# Editing a nanobody against a Streptomyces DUF397 protein

The target is a DUF397 domain-containing protein from Streptomyces.

Target sequence: MKLFDVPSLWHVRLTGGGLVHVWADGYSIDGGCYVFDVLATASLEYQAGVAVTAKTPTDPERVCVAVARIPASAVEELHTAGIGPERSCDCSDD

Starting nanobody, numbered sequentially rather than by an antibody scheme: QVQLVESGGGSVQAGGSLRLSCAASGSTSSISAVGWFRQAPGKEREGVAALIVATGTTYYADSVKGRFTVSLDNAKNTVYLQMNSLKPEDTALYYCAAKVLEPVSDTQVRPSVYWGQGTQVTVSA

In silico complex, binder last:
């Protein structure tokens, strides 16, 4: 079902007060960075030209591809909006 | 852990309206999207409506656009599906679903989907 195929919006609050919006399926921490990625279809040939962060065990052409890399030292806090009394984000740039 | 409980199903004549509710509990701050799915007897489960929590953006299946509205009540942790102009082909078991961002290791966060148990909607001609 494709209704949940849209990536999630992450708010990444930077040290020093900046805010970055990242649309991604998730992230990994690698090499001192938050590496945000999306699940994509990519041929094995095309995988050599993109930053693959993970491979699915059952389909070698369904891979996670990096869309943003942010040094962890630059990140004060990150989140996505959830449900509940606090689900609306209080970020000023929201 | 997220728990989803649907309510509001029932029987209605064609042209009528129903409002489904989905109460969410548990780690609700980790929910990034919510949606409604349905399954009629002998058919595959299909998506009906979804809402992206961070932006309020909504999506609908073509068969329900203009008739169904998904919404979110922040104060109650509750997702609604307002169903208007109901047709017999809308008869199905309706499920609430949540896309939840979960740690899968110390260094990774990934989405997973939680499901409610379903509520029956029956639309008579």
């Amino acid at each position: 079902m494709k209704l949940f195929d849209v990536p999630s919006l992450w708010h990444v609050r930077l040290t020093g007060g900046g805010l970055v919006h990242v649309w991604a399926d998730g992230y990994s921490i690698d090499g001192g960075c938050y590496v945000f990625d999306v699940l994509a279809t990519a041929s094995l040939e095309y995988q050599a030209g993109v930053a693959v962060t993970a491979k699915t065990p059952t389909d070698p052409e369904r891979v996670c591809v990096a869309v943003a890399r942010i040094p962890a030292s630059a990140v004060e806090e990150l989140h996505t909006a959830g449900i509940g009394p606090e689900r609306s984000c209080d970020c000023s740039d929201d | 852990q997220v728990q989803l409980v649907e309510s509001g199903g029932g029987s209605v004549q064609a042209g009528g309206s129903l409002r489904l509710s989905c109460a969410a509990s548990g780690s609700t701050s980790s929910i990034s999207a919510v949606g409604w799915f349905r399954q009629a007897p002998g058919k595959e489960r299909e998506g009906v409506a979804a809402l992206i929590v961070a932006t309020g953006t909504t999506y609908y299946a073509d068969s329900v656009k203009g008739r169904f509205t998904v919404s979110l009540d922040n104060a109650k942790n509750t997702v609604y599906l307002q169903m208007n102009s109901l047709k017999p082909e809308d008869t199905a078991l309706y499920y609430c679903a949540a896309k939840v961002l979960e740690p899968v290791s110390d260094t990774q966060v990934r989405p997973s989907v939680y499901w409610g148990q379903g509520t029956q909607v029956t639309v008579s001609a």

All structures and binding outcomes here are computed predictions, with no affinity measurements behind them.

## A50V, A54I and P111S

With A50V, A54I and P111S, the nanobody is predicted to bind worse than the starting design. In CDR2, A50 originally rests against target L3 and F4, and A54 against target L9, while P111 in CDR3 lies on target D25. The candidate has no reliable bound structure. Branched side chains may crowd the alanine sites, or serine may loosen CDR3, but the effects cannot be separated.

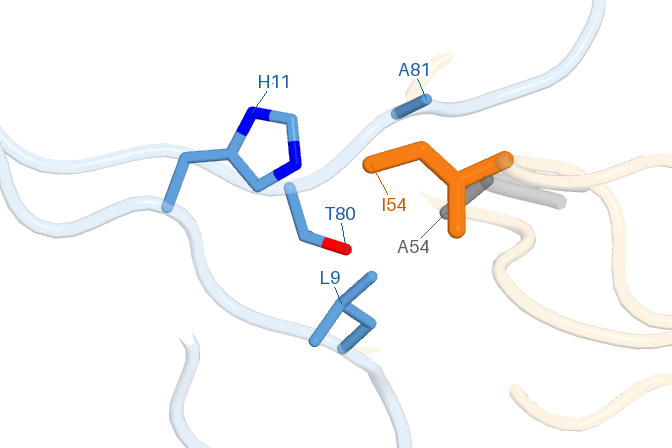
A54I is shown near target L9, H11, T80 and A81, with the old side chain gray, the new one orange and target residues blue. Throughout, dashed lines are the polar contacts of just the one model drawn; a bond that most other predictions lack is treated as absent in the text.

## S30I

S30I in CDR1 also weakens predicted binding. The serine has no lasting contact with the target, yet isoleucine leaves the model unable to place the binder with confidence. No lost contact explains this, though a bulky, branched residue might disturb the loop's shape. The starting design stays.

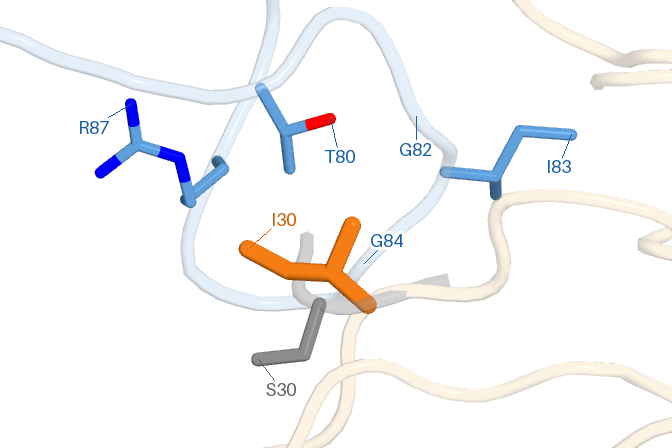
S30I is shown near target T80, G82, I83 and R87.

## L101P, D106P and Q108S

The candidate carrying L101P, D106P and Q108S, all in CDR3, is predicted to bind better. P101 covers target W10 and T80 as leucine did, and position 106 makes no steady contact in either form. S108 still touches target S28 but lacks glutamine's hydrogen bond, and binder T28 loses a bond to the backbone of target I83.

The contacts therefore do not explain the gain. The prolines may stiffen the loop in a useful shape, although no edit is tested alone. All three are carried forward.

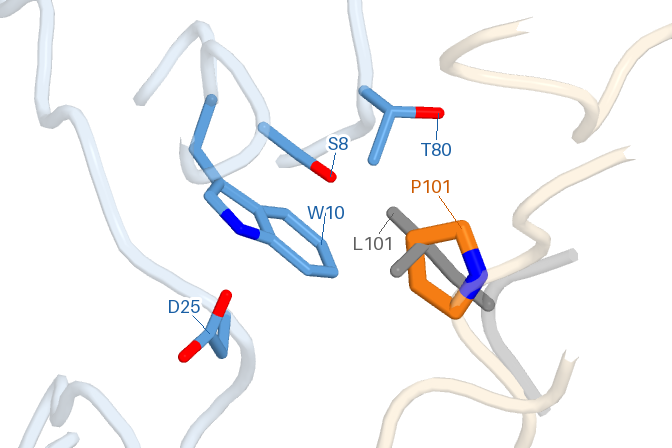
L101P is shown with target S8, W10, D25 and T80.

## G35I and V109Y

Predicted binding falls sharply with G35I and V109Y, and no dependable pose emerges. Binder G35 only grazes target F4, but may leave room that isoleucine takes away. Binder V109 sits against target W10 and Y27 and pairs its backbone with that of Y27, an arrangement a large ring could disrupt. Neither edit is kept.

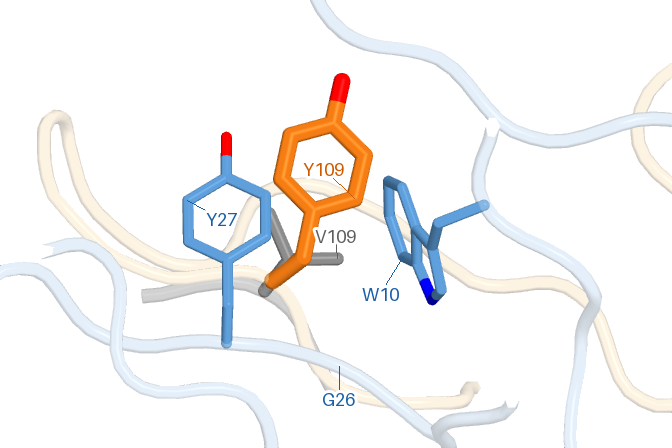
V109Y is shown with target W10, G26 and Y27.

## G35L, T55M and P101D

Together, G35L, T55M and P101D are predicted to bind worse than the best design so far. On the binder, L35 reaches target L3, M55 stays on target W23, and D101 adds a hydrogen bond to target S8 while still touching W10 and T80. However, binder A50 and A97 lose target F4, and binder Y59 loses target V6. Bulk at 35 may displace this hydrophobic stretch, and a charge beside a tryptophan may be costly to shield from water.

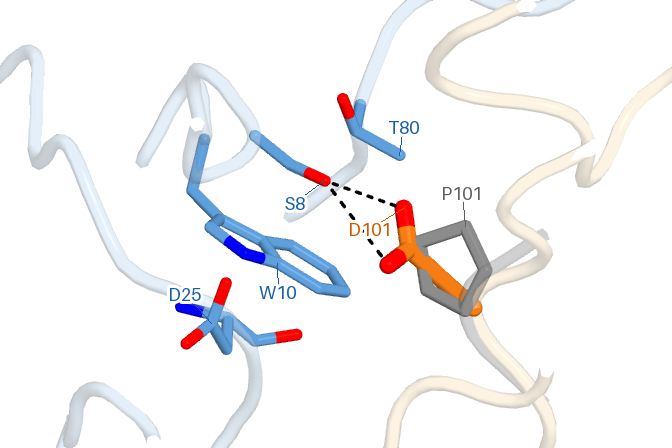
P101D is shown with target S8, W10, D25 and T80.

## S32L, K99V and R110L

The combination of S32L, K99V and R110L is predicted to bind far worse. Each edit replaces a polar binder residue with a hydrophobic one. S32 hydrogen-bonds to target S8, and R110 forms a salt bridge with target D37. K99 lies along target F4, bonds to the backbones of F4 and V6, and pairs with target D25. The replacements cannot supply these polar interactions, which plausibly explains why no convincing complex is found.

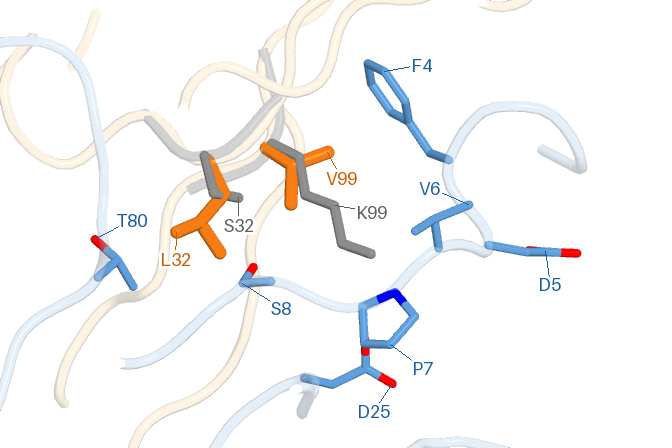
K99V and S32L are laid onto the earlier design's pose, near target F4, V6, S8 and D25.

## A33G and V53I

A33G and V53I leave predicted binding about the same. Glycine gives up the light touch of binder A33 on target F4, while I53 meets target G82 and I83 just as valine did. Binder F37 trades target M1 for L3, binder A50 loses target F4, and binder W115 loses target M1. This reshuffling brings no net benefit, and the edits are dropped.

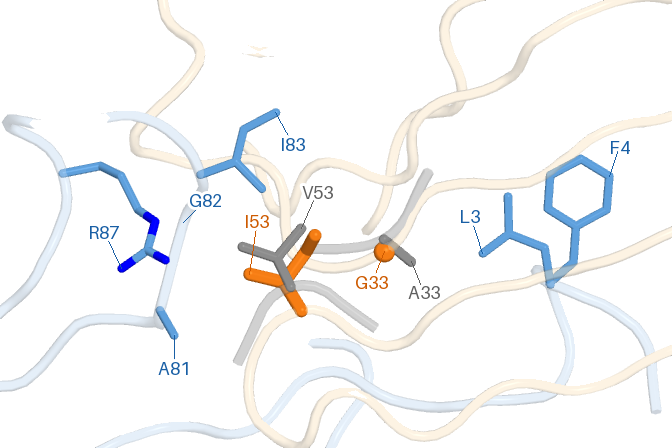
V53I and A33G are shown near target F4, G82 and I83.

## K99R and T107D

Predicted binding is essentially unchanged by K99R and T107D. Arginine, also long and positive, reproduces lysine's contacts with target F4, V6 and D25. Binder D107 keeps the backbone hydrogen bond to target I29 and also leans against that residue. A bond between backbones needs no particular side chain, which probably explains the tolerance. The best design so far retains K99 and T107.

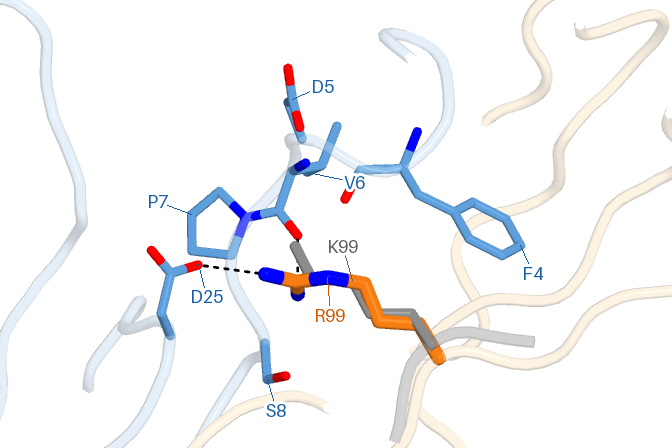
K99R is shown with target F4, V6, S8 and D25.

## I31F and V113I

With I31F in CDR1 and V113I in CDR3, the candidate is predicted to bind better. F31 gives up isoleucine's contact with target I83 and finds no steady replacement. I113 rests on target F4, where valine touched both M1 and F4.

The new contacts appear elsewhere. The backbone of binder S30 bonds to target T80, and binder A54 gains target W23 and a backbone pairing with I83. Meanwhile binder I52 leaves W23, and binder V53 leaves target G82 and I83. The benefit may come from this reseating of CDR1 and CDR2. Both edits are carried forward.

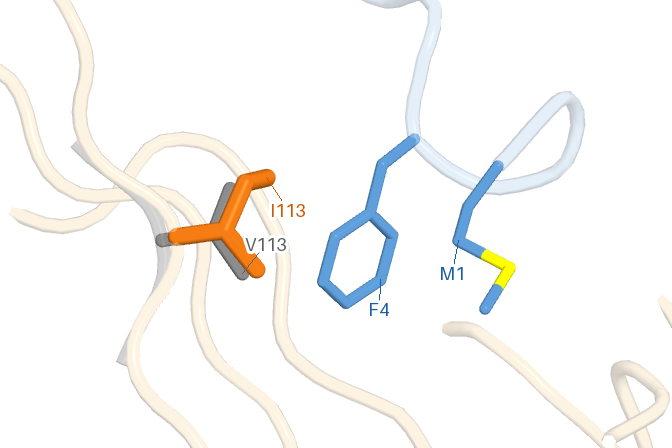
V113I is shown with target M1 and F4.

## I52F

The single CDR2 edit I52F improves predicted binding. Both side chains lie against target V6, but the broader aromatic ring may cover that hydrophobic residue more effectively. The gain comes even though binder S32 loses its hydrogen bond to target S8 and binder T107 stops packing against target I29. F52 joins the best design so far.

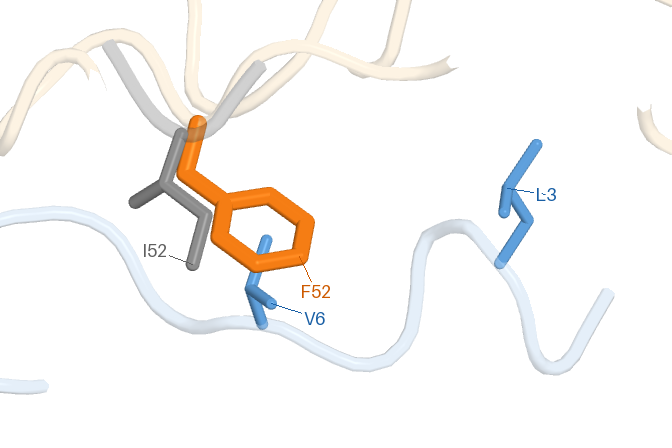
I52F is shown with target L3 and V6.

## S29K

S29K makes no appreciable difference to predicted binding. Binder S29 rests on target S88, whereas lysine only brushes target T80, E86 and S88, forming no salt bridge with the glutamate. Binder S32 regains its bond to target S8. The flexible lysine probably remains largely in solvent, and it is not adopted.

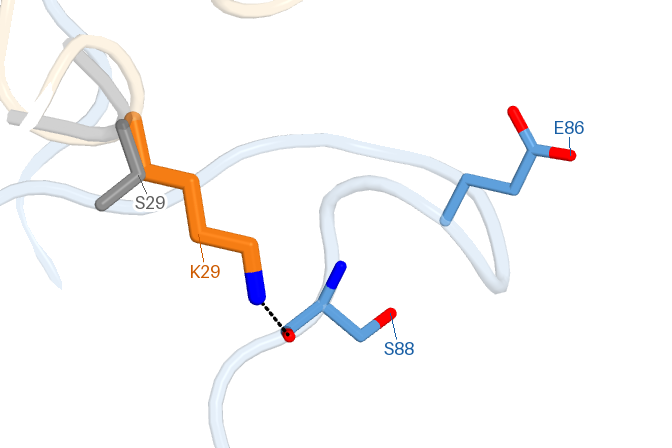
S29K is shown with target E86 and S88.

## F52W, P101F and T107D

A candidate with F52W, P101F and T107D is predicted to bind much worse, and its position on the target is uncertain. Beforehand, binder F52 covers target V6, P101 meets target W10, and T107 pairs with the backbone of target I29. Since T107D was tolerated alongside K99R, the larger rings are the likelier cause, through crowding or a change in loop shape.

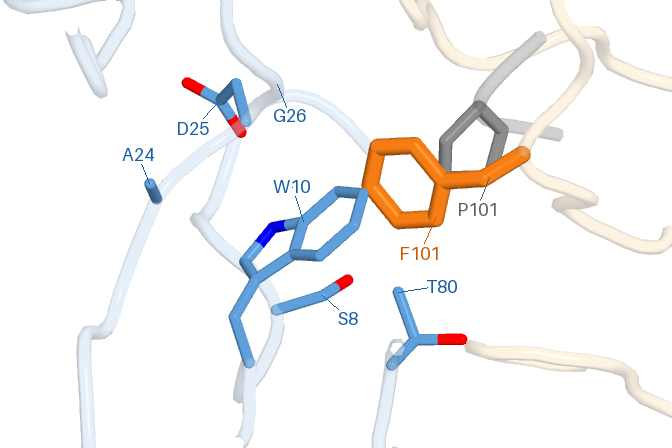
P101F is shown near target S8, W10, D25 and T80.

## F52K, T55S and T107Y

F52K, T55S and T107Y lower predicted binding. Binder Y107 preserves the backbone bond to target I29 and packs against it. K52 still reaches target V6, but brings a charge to a hydrophobic contact. S55, lacking threonine's methyl group, loses target W23 and I83, and binder S30 loses its bond to target T80. Poorer hydrophobic packing by CDR2 is a reasonable explanation.

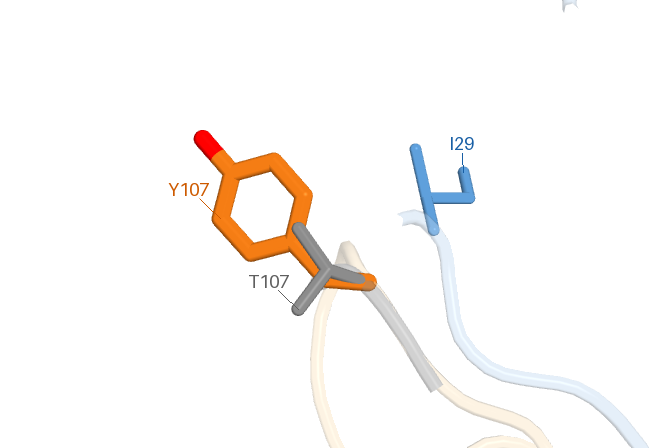
T107Y is shown with target I29.

## S32K

On its own, S32K is predicted to bind far worse. The small binder serine fits against target S8, and with lysine there is no credible pose. The long side chain may lack room, or place its charge too near binder K99. The earlier candidate containing S32L also fared badly, consistent with a limit on size here.

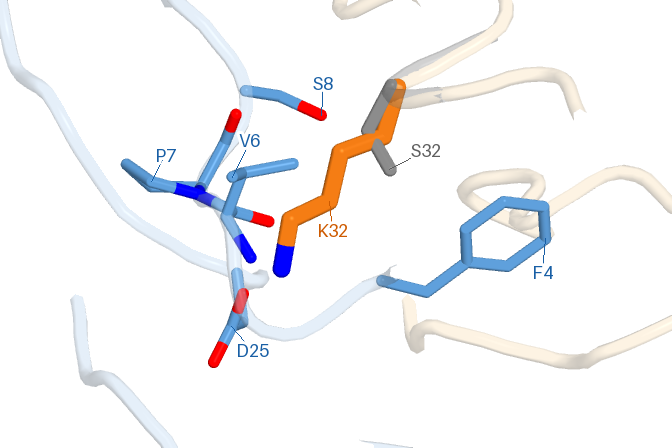
S32K is laid onto the earlier design's pose, near target F4, V6, S8 and D25.

## F52V, A97I and I113F

The candidate with F52V, A97I and I113F is predicted to bind worse. Binder V52 touches target W23 as well as V6, I97 stays on target F4, and F113 presses on F4 where isoleucine only skimmed it. Binder S32 recovers its bond to target S8, but K99 no longer lies against F4, and S30 loses its bond to target T80. Added bulk around F4 may displace the lysine, and losing the ring at 52 may also cost.

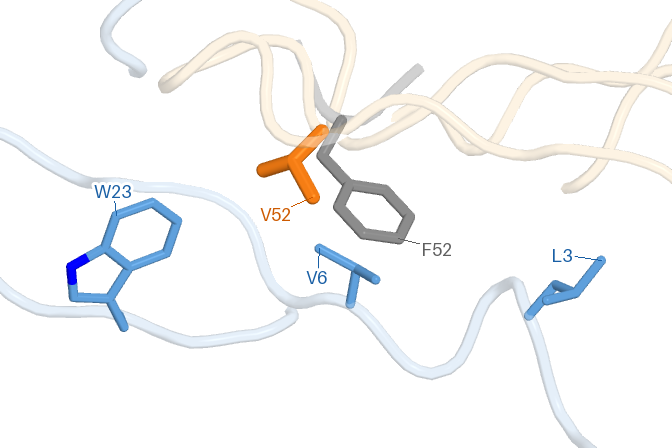
F52V is shown with target L3, V6 and W23.

## F52V, A98Y and R110Y

Combining F52V with A98Y and R110Y brings a large drop in predicted binding. Binder V52 again meets target V6 and W23, and Y98 has as little contact with target F4 as alanine had. Y110 loses the salt bridge to target D37 and merely grazes D25. The pose shifts, with binder A54 gaining target L9 but losing its backbone bond to I83, and binder S29 leaving target S88. The salt bridge may help hold the binder in register, though its loss is not isolated.

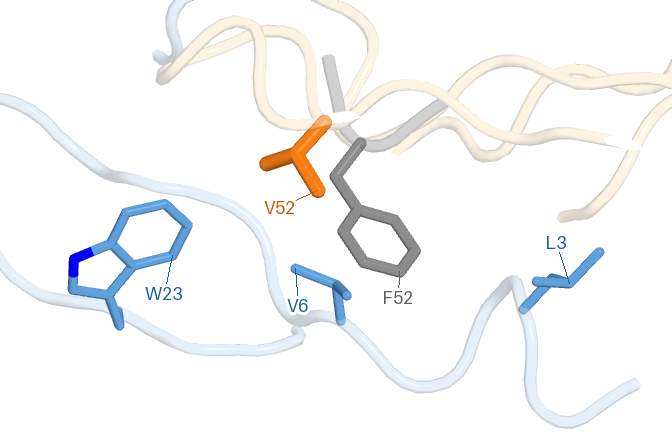
F52V is shown near target L3, V6 and W23.

## S30N and T55M

With S30N and T55M, the nanobody is predicted to bind far worse. N30 bonds to target T80 through its side chain, where serine used its backbone, and M55 keeps target W23 but loses I83. Binder S29 leaves target S88 to pair with the backbone of G82. Binder F31 and V53 now touch target I83, while A54 loses its backbone bond to that residue. The loops seem to settle into a less favorable arrangement, although the contacts alone do not account for so large a drop.

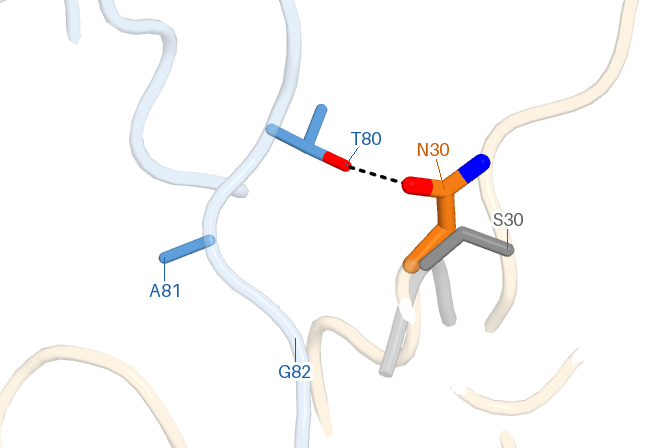
S30N is shown with target T80, A81 and G82.

## F31I, F52I and P101L

F31I, F52I and P101L restore three starting residues, and the candidate is predicted to bind much worse than the best design so far. Binder I31 and T28 return to target I83, I52 touches target V6 and W23, and L101 meets target S8, W10 and T80. Binder S32 also bonds to S8 again. Against this, binder S29 loses target S88, S30 its bond to T80, and A54 its contact with W23. The result agrees with the earlier gains and suggests that how the loops sit matters more than how many residues they touch.

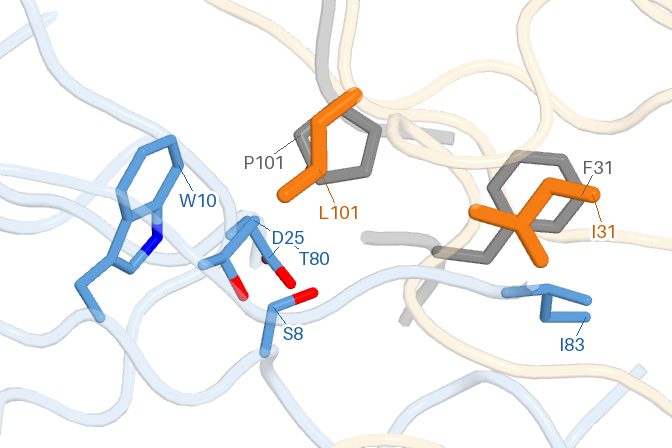
P101L and F31I are shown with target S8, W10, T80 and I83.

## A33I and A54I

Predicted binding is far weaker with A33I and A54I. Binder I33 extends from target F4 to V6. I54 moves onto target A81 and G82, abandoning alanine's contact with W23 and backbone bond to I83. Binder S30 loses its bond to target T80, A50 loses target F4, and P101 trades target W10 for T80, while T107 regains packing on target I29. The larger side chains probably prevent the close approach that the alanines allow.

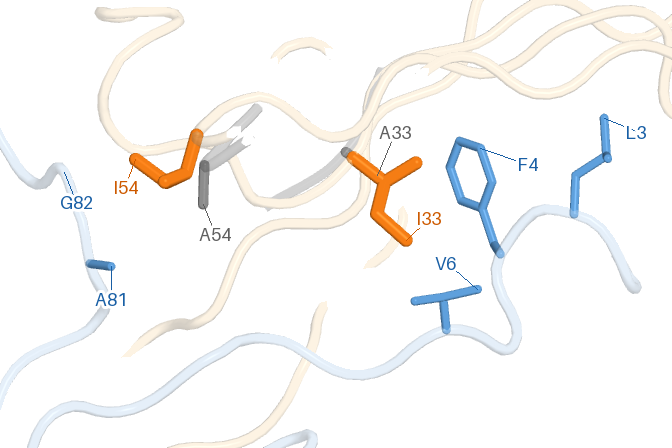
A54I and A33I are shown near target F4, V6, A81 and G82, with the old binder laid onto the new pose.

## The resulting design

The best design overall carries I31F, I52F, L101P, D106P, Q108S and V113I. It is predicted to bind far better than the start, with moderate confidence in the modelled interface.

Its sequence is: QVQLVESGGGSVQAGGSLRLSCAASGSTSSFSAVGWFRQAPGKEREGVAALFVATGTTYYADSVKGRFTVSLDNAKNTVYLQMNSLKPEDTALYYCAAKVPEPVSPTSVRPSIYWGQGTQVTVSA

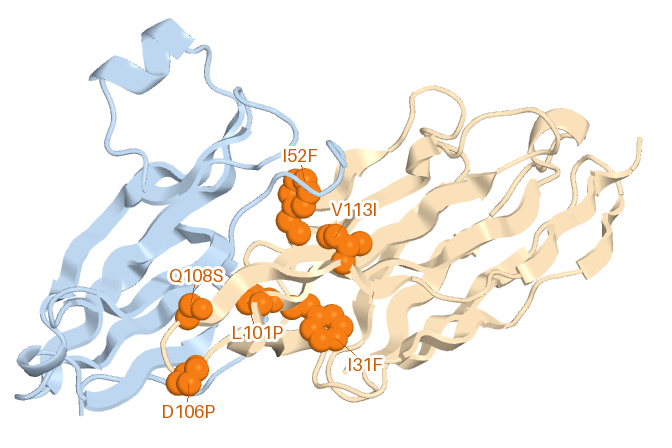
The whole final complex is shown with the target pale blue, the binder pale orange and the side chains that differ from the start as orange spheres.

## What this target wants from a binder

The predictions favor a close hydrophobic fit around target M1, L3, F4 and V6. Binder A33, F37, A50, A97 and W115 line this stretch, and phenylalanine at 52, the only improvement isolated by a single edit, covers V6. A long, positive side chain at 99, lysine or arginine, bonds to the target backbone there and pairs with D25.

Along the target strand from Y27 to I29, the predictions favor backbone pairing by binder residues 107 and 109. The side chain at 107 appears flexible in its requirements, while the best design keeps compact V109 and P101 against target W10, and R110 paired with target D37. Near target S8, W23, T80 and I83, small binder residues are preferred: serine at 30 and 32, alanine at 54 and threonine at 55.

The edits to avoid are those that enlarge S30 or S32 and, on the less direct evidence of combined edits, those that add bulk at 33, 35 or 54 or remove the positive charges at 99 and 110. Extra contacts do not by themselves improve predicted binding, and often come at the expense of the fit elsewhere.